# Side-chain changes in a nanobody designed against UPF0102 protein BABL1_gene_376

The target was UPF0102 protein BABL1_gene_376 from Candidatus Dependentiae, or possibly one domain of it.

Target sequence: MKDKITLGLEGENLVAQYLEDKGFEIIDKNYRTKYGEIDIIARNNDLISFVEVKLRQNPKFYLSDLISLSKQNKIIRTALNYTMVKGLSNYILRFDVALVEVFNDTVNINYIENAFTKLD

Starting nanobody binder, numbered sequentially along the chain: QVQLQESGGGLVQAGGSLRLSCAASGSGVSRRSRTWYRQAPGKQREWVATMYRSGLTTYASSVEGRFTLSRDNAKNTVYLQMNSLKPEDTAVYYCNLYRGAQQYWGQGTQVTVSS

This is the structural model for those sequences.
């Protein structure tokens, strides 16, 4: 059965499954605080990746459209809250972006490690 | 070759319960995530619930609190317990497994909820 991929939660599920194939364990999804929201939280050994999922149906890339500085700060604050609440202070934190690109019923994931950092 | 087999569908009255099973066979399927989708006639396929390898479960808002995922890793089987069923839950339910860039689908199992 060949079906058109819809946006939203299906894209996040595909990224989560992609991360599992790469050896990550999905430890949370759609984590929300008053400061912001994180789409996927995944762990691999001593690394926790906080992943923002972006759905793209057009291959044009604008660097300024990836994640605004305001959104980056919200994600970072939310991630720090997560690590404090869950007792994960000994982990290396990484902030990633997953681009889910849908073209003519094909789906590709363009995964960008270290898309931003706390000091930037 | 990866194969998925859904079972447990049927006809039930509103308020009733059913348990669906998704058994996986083939190489590379051990403890992989499983996702349930459903499709009613004339409607788009709808995500229902996902069980991740970690054991984390997620649910669509329309079924949260009524449907529960569980698994038996020895049998490579994921179960969807559906309680408090409503006529709008009537659909063919499909199990999906993702391995690498490949998606694998079962044949589907029909669930019909009468009012």
């Amino acid at each position: 059965m060949k079906d058109k991929i819809t946006l939203g939660l299906e894209g996040e599920n595909l990224v989560a499954q992609y991360l599992e194939d790469k050896g990550f364990e999905i430890i949370d999804k759609n984590y929300r605080t008053k400061y912001g929201e994180i789409d996927i939280i995944a762990r691999n050994n001593d690394l926790i990746s906080f992943v923002e999922v972006k759905l793209r149906q057009n291959p044009k890339f604008y660097l300024s459209d990836l994640i605004s500085l305001s959104k980056q700060n919200k994600i970072i604050r939310t991630a720090l809250n997560y690590t404090m609440v869950k007792g994960l202070s000994n982990y290396i934190l990484r902030f990633d972006v997953a681009l889910v690109e849908v073209f003519n019923d094909t789906v590709n994931i363009n995964y960008i490690e270290n898309a931003f950092t706390k000091l930037d | 070759q990866v194969q998925l087999q859904e079972s447990g569908g049927g006809l039930v009255q509103a308020g009733g319960s059913l348990r669906l099973s998704c058994a996986a066979s083939g190489s590379g399927v051990s403890r992989r995530s499983r996702t349930w989708y459903r499709q009613a006639p004339g409607k788009q396929r709808e995500w229902v619930a996902t069980m991740y390898r970690s054991g984390l479960t997620t649910y669509a808002s329309s079924v949260e609190g009524r449907f529960t995922l569980s698994r038996d890793n020895a049998k490579n089987t994921v179960y969807l317990q559906m309680n408090s069923l409503k006529p709008e839950d009537t659909a063919v339910y499909y199990c999906n497994l993702y391995r690498g860039a490949q998606q694998y689908w079962g044949q589907g199992t029909q669930v019909t909820v009468s009012s």

All structures and effects were computational predictions, and none was confirmed by experiment.

Trial 1. Taken together, Arg53 to Thr and Leu56 to Arg, both in the binder's CDR2, appeared to strongly disfavor predicted binding. In the parent sequence (the best design up to that point), Arg53 made backbone hydrogen bonds with target Glu20, and Leu56 rested against Ile26 and Asp28 on a target strand. The variant could not be placed reliably. Arginine might have complemented Asp28 but may have covered Ile26 poorly, and the branched threonine may have strained the loop.

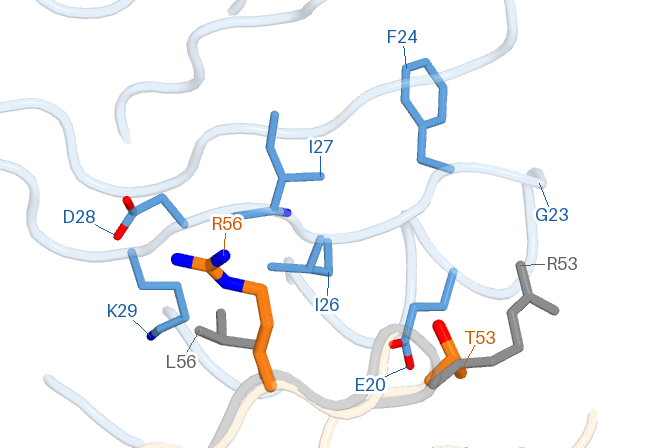
Arg53 to Thr and Leu56 to Arg, overlaid on the parent pose near target Glu20, Ile26 and Asp28, with old side chains gray, new ones orange and target residues blue. The close-ups each come from a single predicted structure, whose polar contacts are dashed; the description keeps to bonds found in a majority of the models.

Trial 2. Arg53 to Asp with Ser54 to Tyr, again in CDR2, was a large predicted loss for binding. Ser54 had lain against target Glu25 and hydrogen-bonded to the backbone of Ile26. No dependable pose emerged for the variant. Aspartate may have been repelled by target Glu20 and Glu25, and tyrosine was probably too long to reproduce serine's short-range bond.

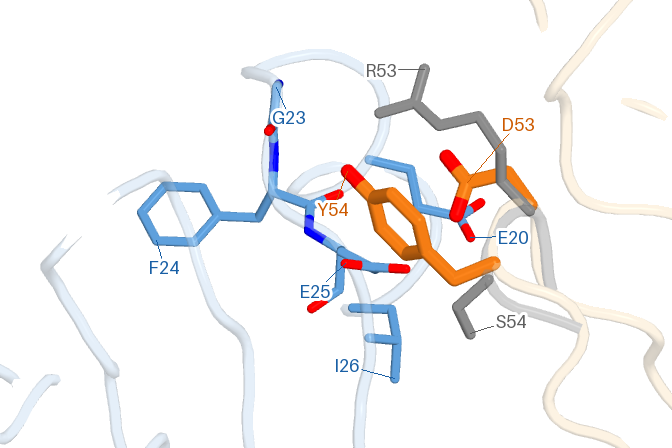
Arg53 to Asp and Ser54 to Tyr, overlaid on the parent pose near target Glu20, Glu25 and Ile26.

Trial 3. The CDR2 changes Ser54 to Tyr and Leu56 to Ile made the binder's predicted hold on the target much looser. Both original residues had touched target Ile26, and the new contacts were uncertain. Isoleucine kept the hydrophobic character but branches nearer the backbone, so it may have fitted differently. Tyrosine at 54 had now appeared in two poor variants, though never alone.

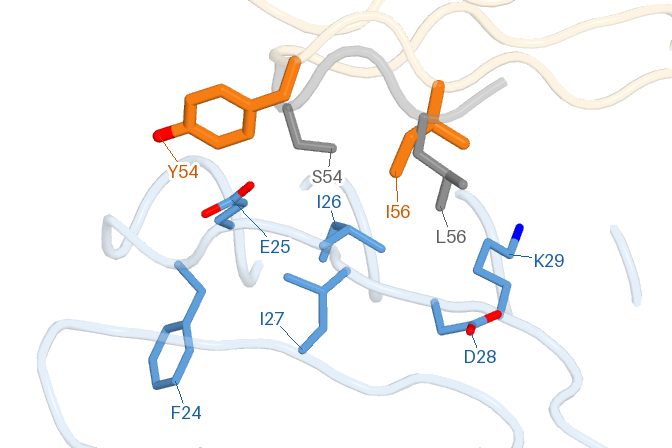
Ser54 to Tyr and Leu56 to Ile beside target Glu25, Ile26 and Asp28.

Trial 4. Predicted binding after Arg53 to Lys and Leu56 to Ile in CDR2 was worse than that of the parent sequence. These changes preserved charge and hydrophobicity, yet the model no longer settled on a pose. The bonds from Arg53 to target Glu20 involved backbone atoms and did not readily explain a preference over lysine. The shape of Leu56 against target Ile26 may have mattered.

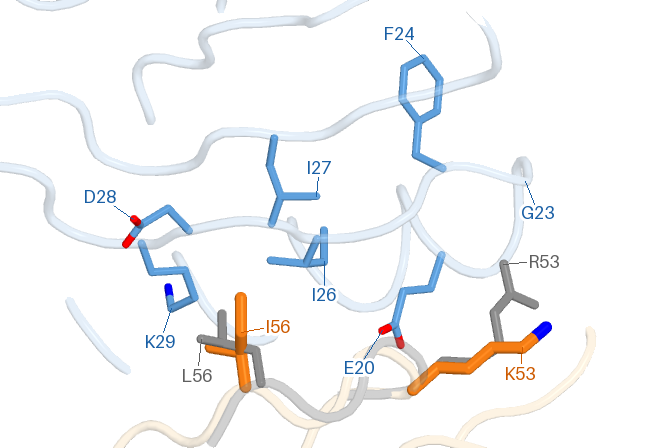
Arg53 to Lys and Leu56 to Ile near target Glu20, Ile26 and Asp28.

Trial 5. With Arg32 to Lys in CDR1 and Tyr98 to Phe in CDR3, predicted affinity was lower than that of the parent sequence. Arg32 had formed a salt bridge with target Asp21, and Tyr98 had lain on Leu14 and Gln17 of the same helix. The variant's placement was unreliable. The shorter lysine may have bridged less well, but its effect could not be separated from the removal of the tyrosine hydroxyl.

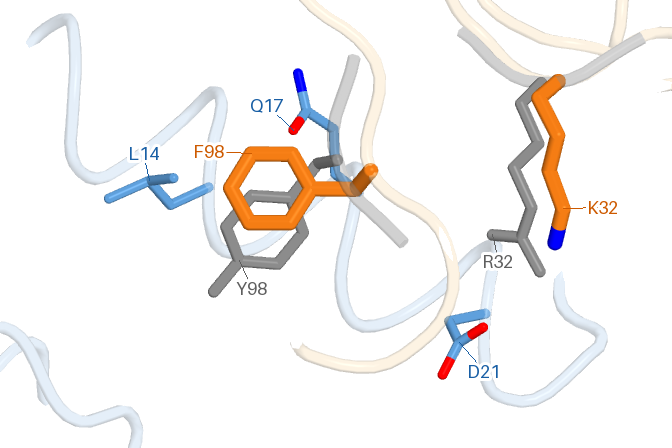
Arg32 to Lys and Tyr98 to Phe near target Leu14, Gln17 and Asp21.

Trial 6. In combination, Thr50 to Tyr and Ser54 to Lys in CDR2 appeared to weigh heavily against predicted binding. Thr50 had only grazed target Asn13, and no trustworthy complex was obtained with the larger residues. Lysine offered a charge opposite to target Glu25, but at the cost of the serine that bonded to the Ile26 backbone. The tyrosine may also have crowded the helix.

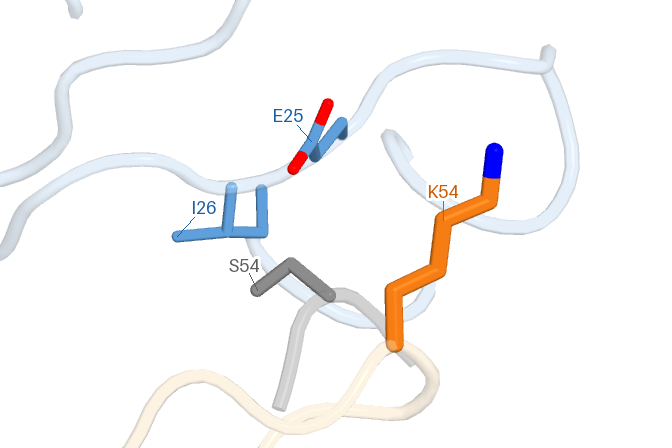
Ser54 to Lys beside target Glu25 and Ile26.

Trial 7. Thr50 to Tyr with Thr58 to Tyr, both in CDR2, was a large loss for modelled binding. The compact threonines had sat next to target Asn13 and Lys29, respectively. The variant's position was unresolved. Aromatic rings can add buried surface where there is room, but here they may have held the binder away from the target.

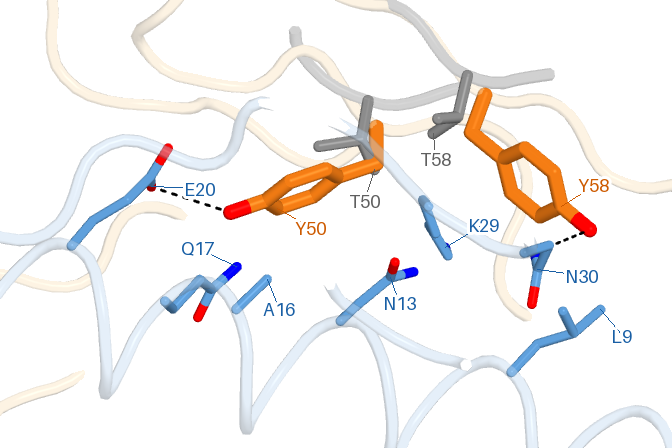
Thr50 to Tyr and Thr58 to Tyr near target Asn13, Gln17 and Lys29.

Trial 8. Ser54 to Asp in CDR2 and Asn96 to Ile in CDR3 left the predicted hold far looser. Asn96 had made no persistent contact with the target, and the variant had no well-defined pose. Aspartate at 54 could not ordinarily donate a hydrogen bond as serine can, and it brought a negative charge toward target Glu25. An indirect effect of the isoleucine was also possible.

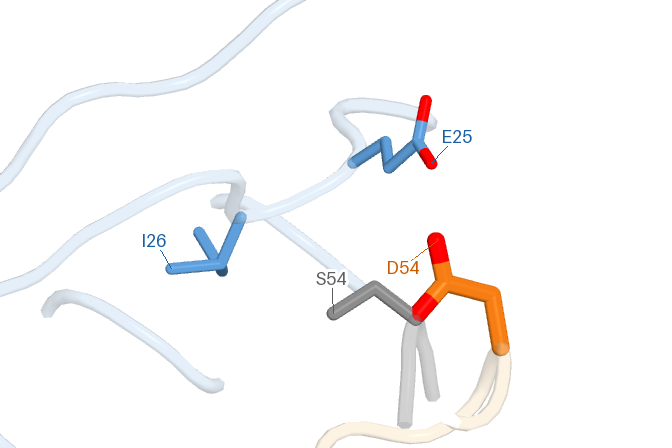
Ser54 to Asp beside target Glu25 and Ile26.

Trial 9. Binding after Ser33 to Gly in CDR1 and Tyr98 to Asp in CDR3 was predicted to be far worse than that of the parent sequence. Glycine removed the hydroxyl that had bonded to target Glu20, while aspartate replaced a ring on target Leu14 with a small, charged group. Either could plausibly have weakened the grip on the helix, and the model found no convincing arrangement.

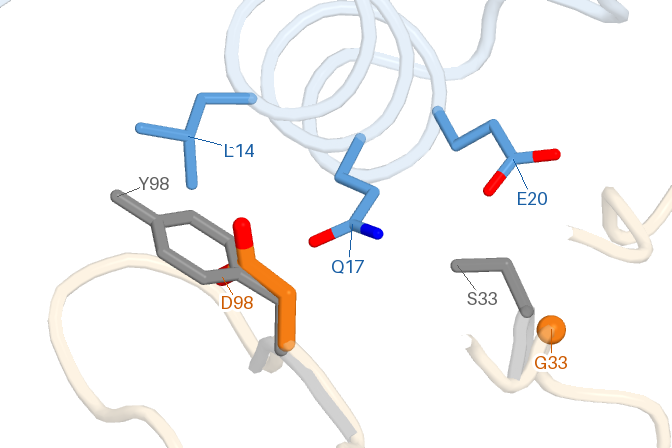
Ser33 to Gly and Tyr98 to Asp, overlaid on the parent pose near target Leu14, Gln17 and Glu20.

Trial 10. With Asn96 to Leu and Arg99 to Asn in CDR3, predicted affinity was about the same as that of the parent sequence. Position 96 had no lasting target contact before or after, and position 99 lost only a marginal touch on target Asp21. Both side chains seemingly contributed little. The changes were not kept, and the starting design remained the parent sequence.

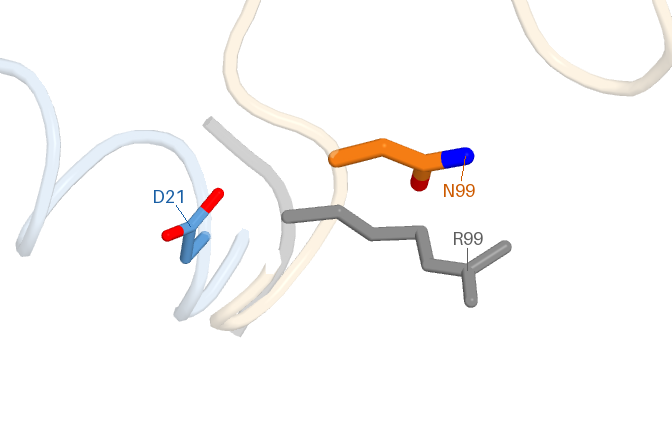
Arg99 to Asn near target Asp21.

Trial 11. As a pair, Tyr52 to Phe in CDR2 and Tyr98 to Phe in CDR3 appeared to disfavor predicted binding. Tyr52 had hydrogen-bonded to target Asn13 while lying among Ala16, Glu20, Ile26 and Lys29, where helix and strand meet. The variant was not placed with confidence. Phenylalanine at 52 kept the bulk of the ring without the bond that may have justified it, although position 98 could also have contributed.

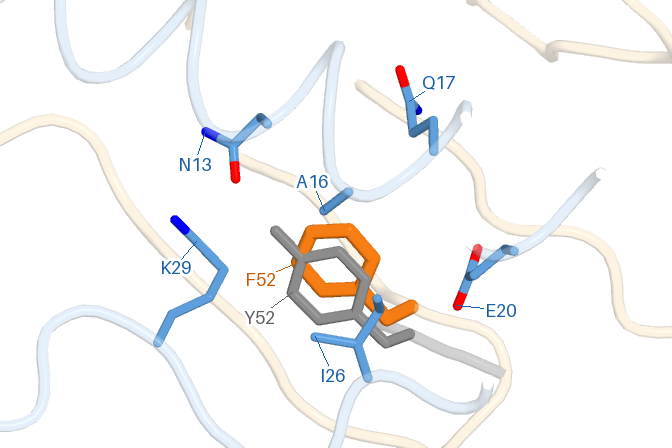
Tyr52 to Phe among target Asn13, Ala16, Glu20, Ile26 and Lys29.

Trial 12. Thr35 to Asn in CDR1 with Gln103 to Tyr in CDR3 was a predicted gain for binding. Asn35 preserved threonine's hydrogen bond to target Gln17. Gln103 had scarcely reached target Leu14, whereas Tyr103 lay against it. Covering this hydrophobic side chain with a ring was a plausible source of the gain, but neither change was tested separately. Both were carried into the new parent sequence.

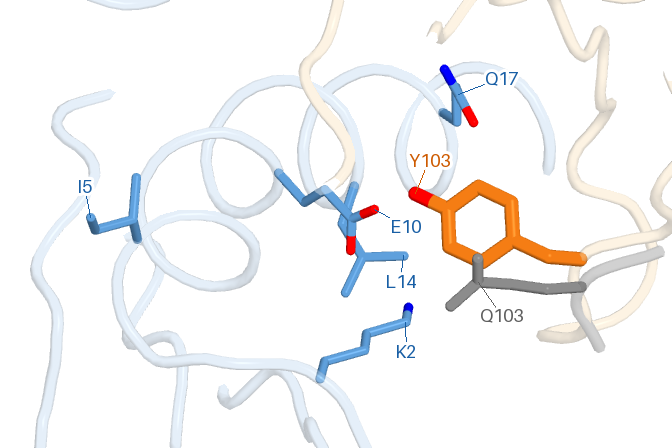
Gln103 to Tyr near target Glu10, Leu14 and Gln17.

Trial 13. Arg32 to Tyr and Ser33 to Tyr in CDR1 greatly loosened the predicted hold. Arg32 had paired with target Asp21, and Ser33 had touched Gln17 and bonded to Glu20. The variant lacked a credible pose. Neutral, bulky rings probably suited this acidic end of the helix less well than a positive charge and a small hydroxyl.

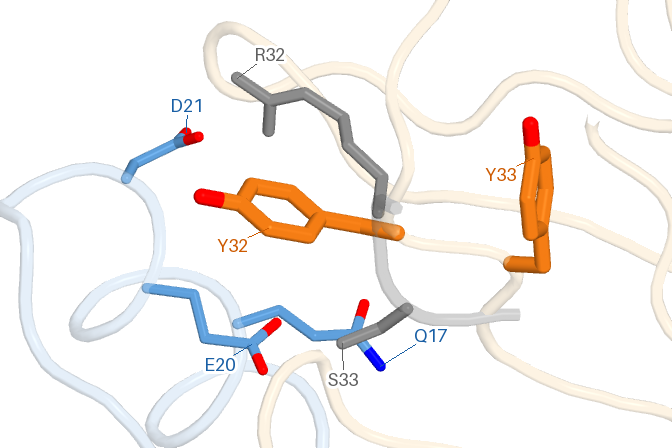
Arg32 to Tyr and Ser33 to Tyr, overlaid on the parent pose near target Gln17, Glu20 and Asp21.

Trial 14. Modelled binding after Thr50 to Asp and Ser54 to Val in CDR2 was far worse than that of the parent sequence. Thr50 had lightly touched target Asn13 and Gln17, and the contacts of the replacements could not be established. Valine is fairly small but has no hydroxyl for the target's Ile26 backbone, and aspartate may have been costly to bury against the helix.

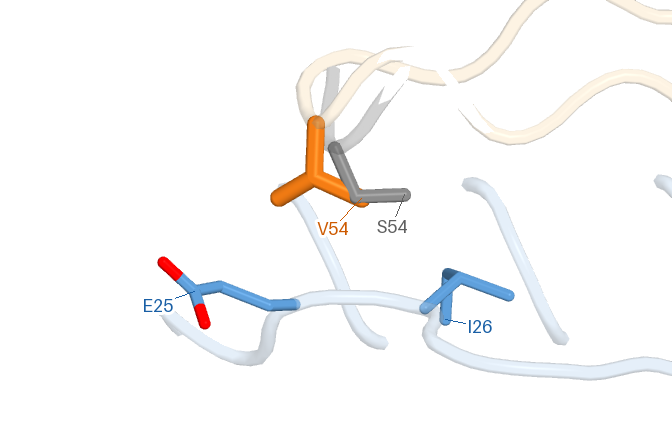
Ser54 to Val beside target Glu25 and Ile26.

Trial 15. With Ser33 to Gly in CDR1 and Ser54 to Phe in CDR2, predicted affinity fell below that of the parent sequence. Gly33 lost both the contact with target Gln17 and the hydrogen bond to Glu20. Phe54 still leaned on target Glu25 but no longer bonded to the Ile26 backbone. The ring's packing apparently did not compensate for the lost polar contacts.

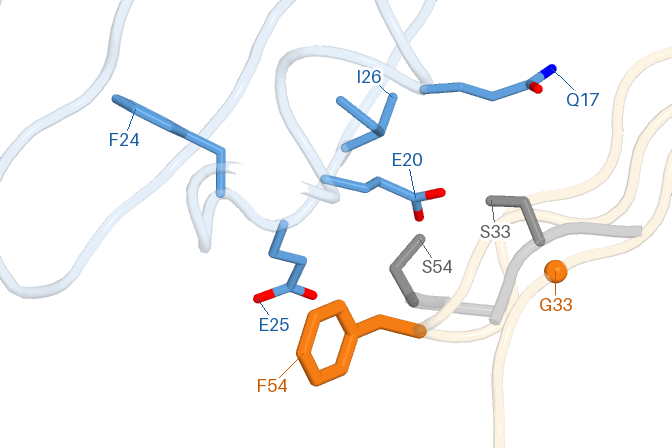
Ser33 to Gly and Ser54 to Phe near target Gln17, Glu20, Glu25 and Ile26.

Trial 16. Taken together, Tyr52 to Leu in CDR2 and Tyr98 to Phe in CDR3 appeared to favor predicted binding. Leu52 gave up the hydrogen bond to target Asn13 but retained the contacts with Ala16, Glu20, Ile26 and Lys29. Phe98 stayed on target Leu14 and Gln17, left Asp21 and reached the hydrophobic strand residues Val107 and Ile109. The binder shifted, bringing framework Glu46 against target Lys2 and framework Trp47 against Thr6 and Glu10. Because Phe98 had also appeared in the weaker variants of trials 5 and 11, any benefit from it seemed to depend on context. The smaller leucine may have let the binder reseat, though Asn35 and Tyr103 were also present by then. Both changes were carried forward.

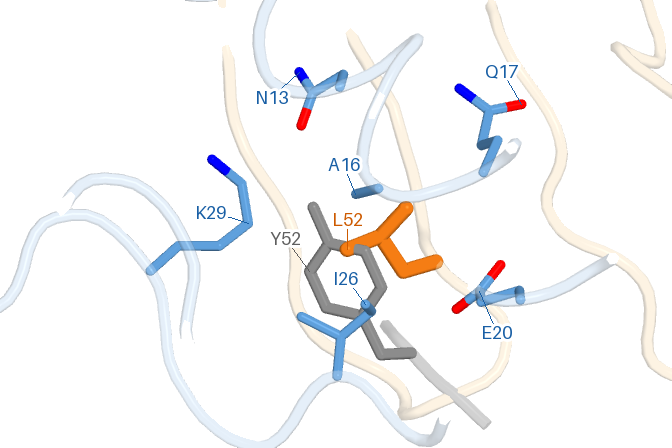
Tyr52 to Leu among target Asn13, Ala16, Glu20, Ile26 and Lys29.

Trial 17. Ser54 to Gly in CDR2 with Phe98 to Trp in CDR3 was a large predicted loss for binding. Gly54 lost the bond to the target's Ile26 backbone and only brushed Glu20. Trp98 kept target Gln17 and Val107 but lost Leu14 and Ile109, suggesting that the larger ring fitted this hydrophobic patch less well. Either change could have driven the loss.

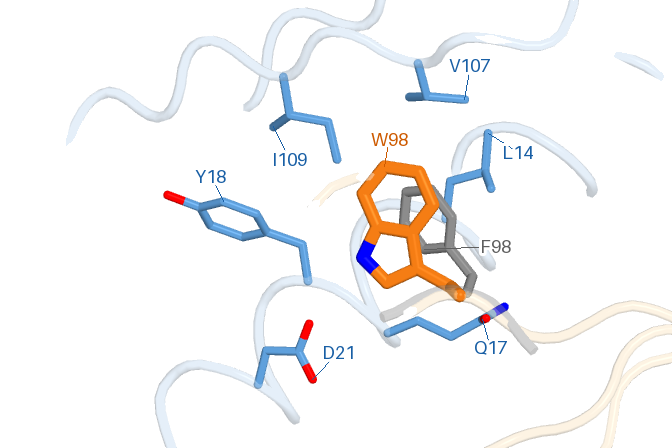
Phe98 to Trp near target Leu14, Gln17, Val107 and Ile109.

Trial 18. Arg34 to Leu in CDR1 and Thr58 to Ser in CDR2 tightened the predicted hold. Neither residue at 34 engaged the target consistently. Thr58 had by then come to hydrogen-bond to target Asn13, and Ser58 kept that bond without the methyl group. The contacts therefore did not explain the gain. Both changes were retained.

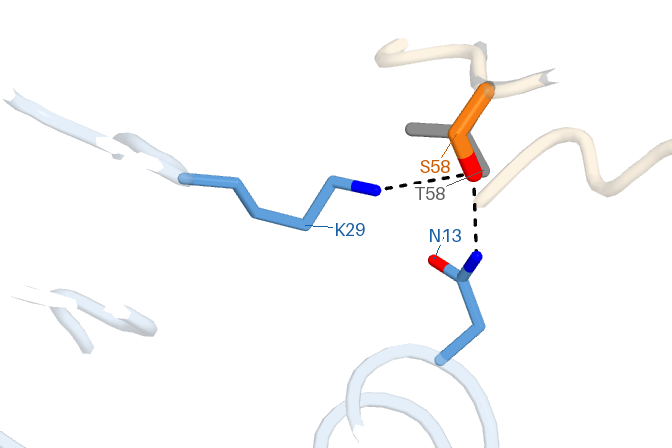
Thr58 to Ser near target Asn13 and Lys29.

The design from trial 18 was the best overall, with a confidently modelled interface and far better predicted binding than the start. It carried Arg34 to Leu, Thr35 to Asn, Tyr52 to Leu, Thr58 to Ser, Tyr98 to Phe and Gln103 to Tyr.

Final sequence: QVQLQESGGGLVQAGGSLRLSCAASGSGVSRRSLNWYRQAPGKQREWVATMLRSGLTSYASSVEGRFTLSRDNAKNTVYLQMNSLKPEDTAVYYCNLFRGAQYYWGQGTQVTVSS

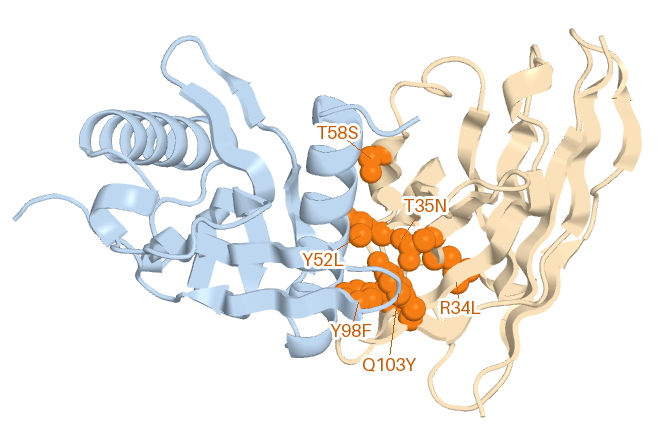
The whole final complex, with the target pale blue, the binder pale orange and side chains that differ from the start as orange spheres.

The predictions favored a binder that covered two patches with hydrophobic side chains of suitable size. Binder Phe98 and Tyr103 covered target Leu14 and Val107, with Phe98 also reaching Ile109. Binder Leu52 and Leu56 met target Ile26, with Leu52 extending to Ala16.

Around these patches, the predictions favored compact polar side chains: binder Ser33 for target Glu20, Asn35 for Gln17, Ser58 for Asn13, Ser54 for the Ile26 backbone, and Thr50 resting on Asn13. The backbones of binder Arg53 and Gly100 bonded to target Glu20 and Asp21. The framework also took part, with Tyr37 bonding to target Glu10, Ser61 bonding to Thr6, Arg45 forming a salt bridge with Asp105, and Trp47 covering Thr6, Leu9 and Glu10.

Every variant that replaced binder Ser33, Thr50, Arg53, Ser54 or Leu56 was predicted to bind less well, as were those replacing Arg32, although its salt bridge was not among the final contacts. Since all changes came in pairs, these preferences were inferences. On that basis, the predictions argued against bulky rings at binder positions 33, 50, 54 and 58, against acidic residues facing target Glu20 or Glu25, and against aspartate or tryptophan at binder position 98.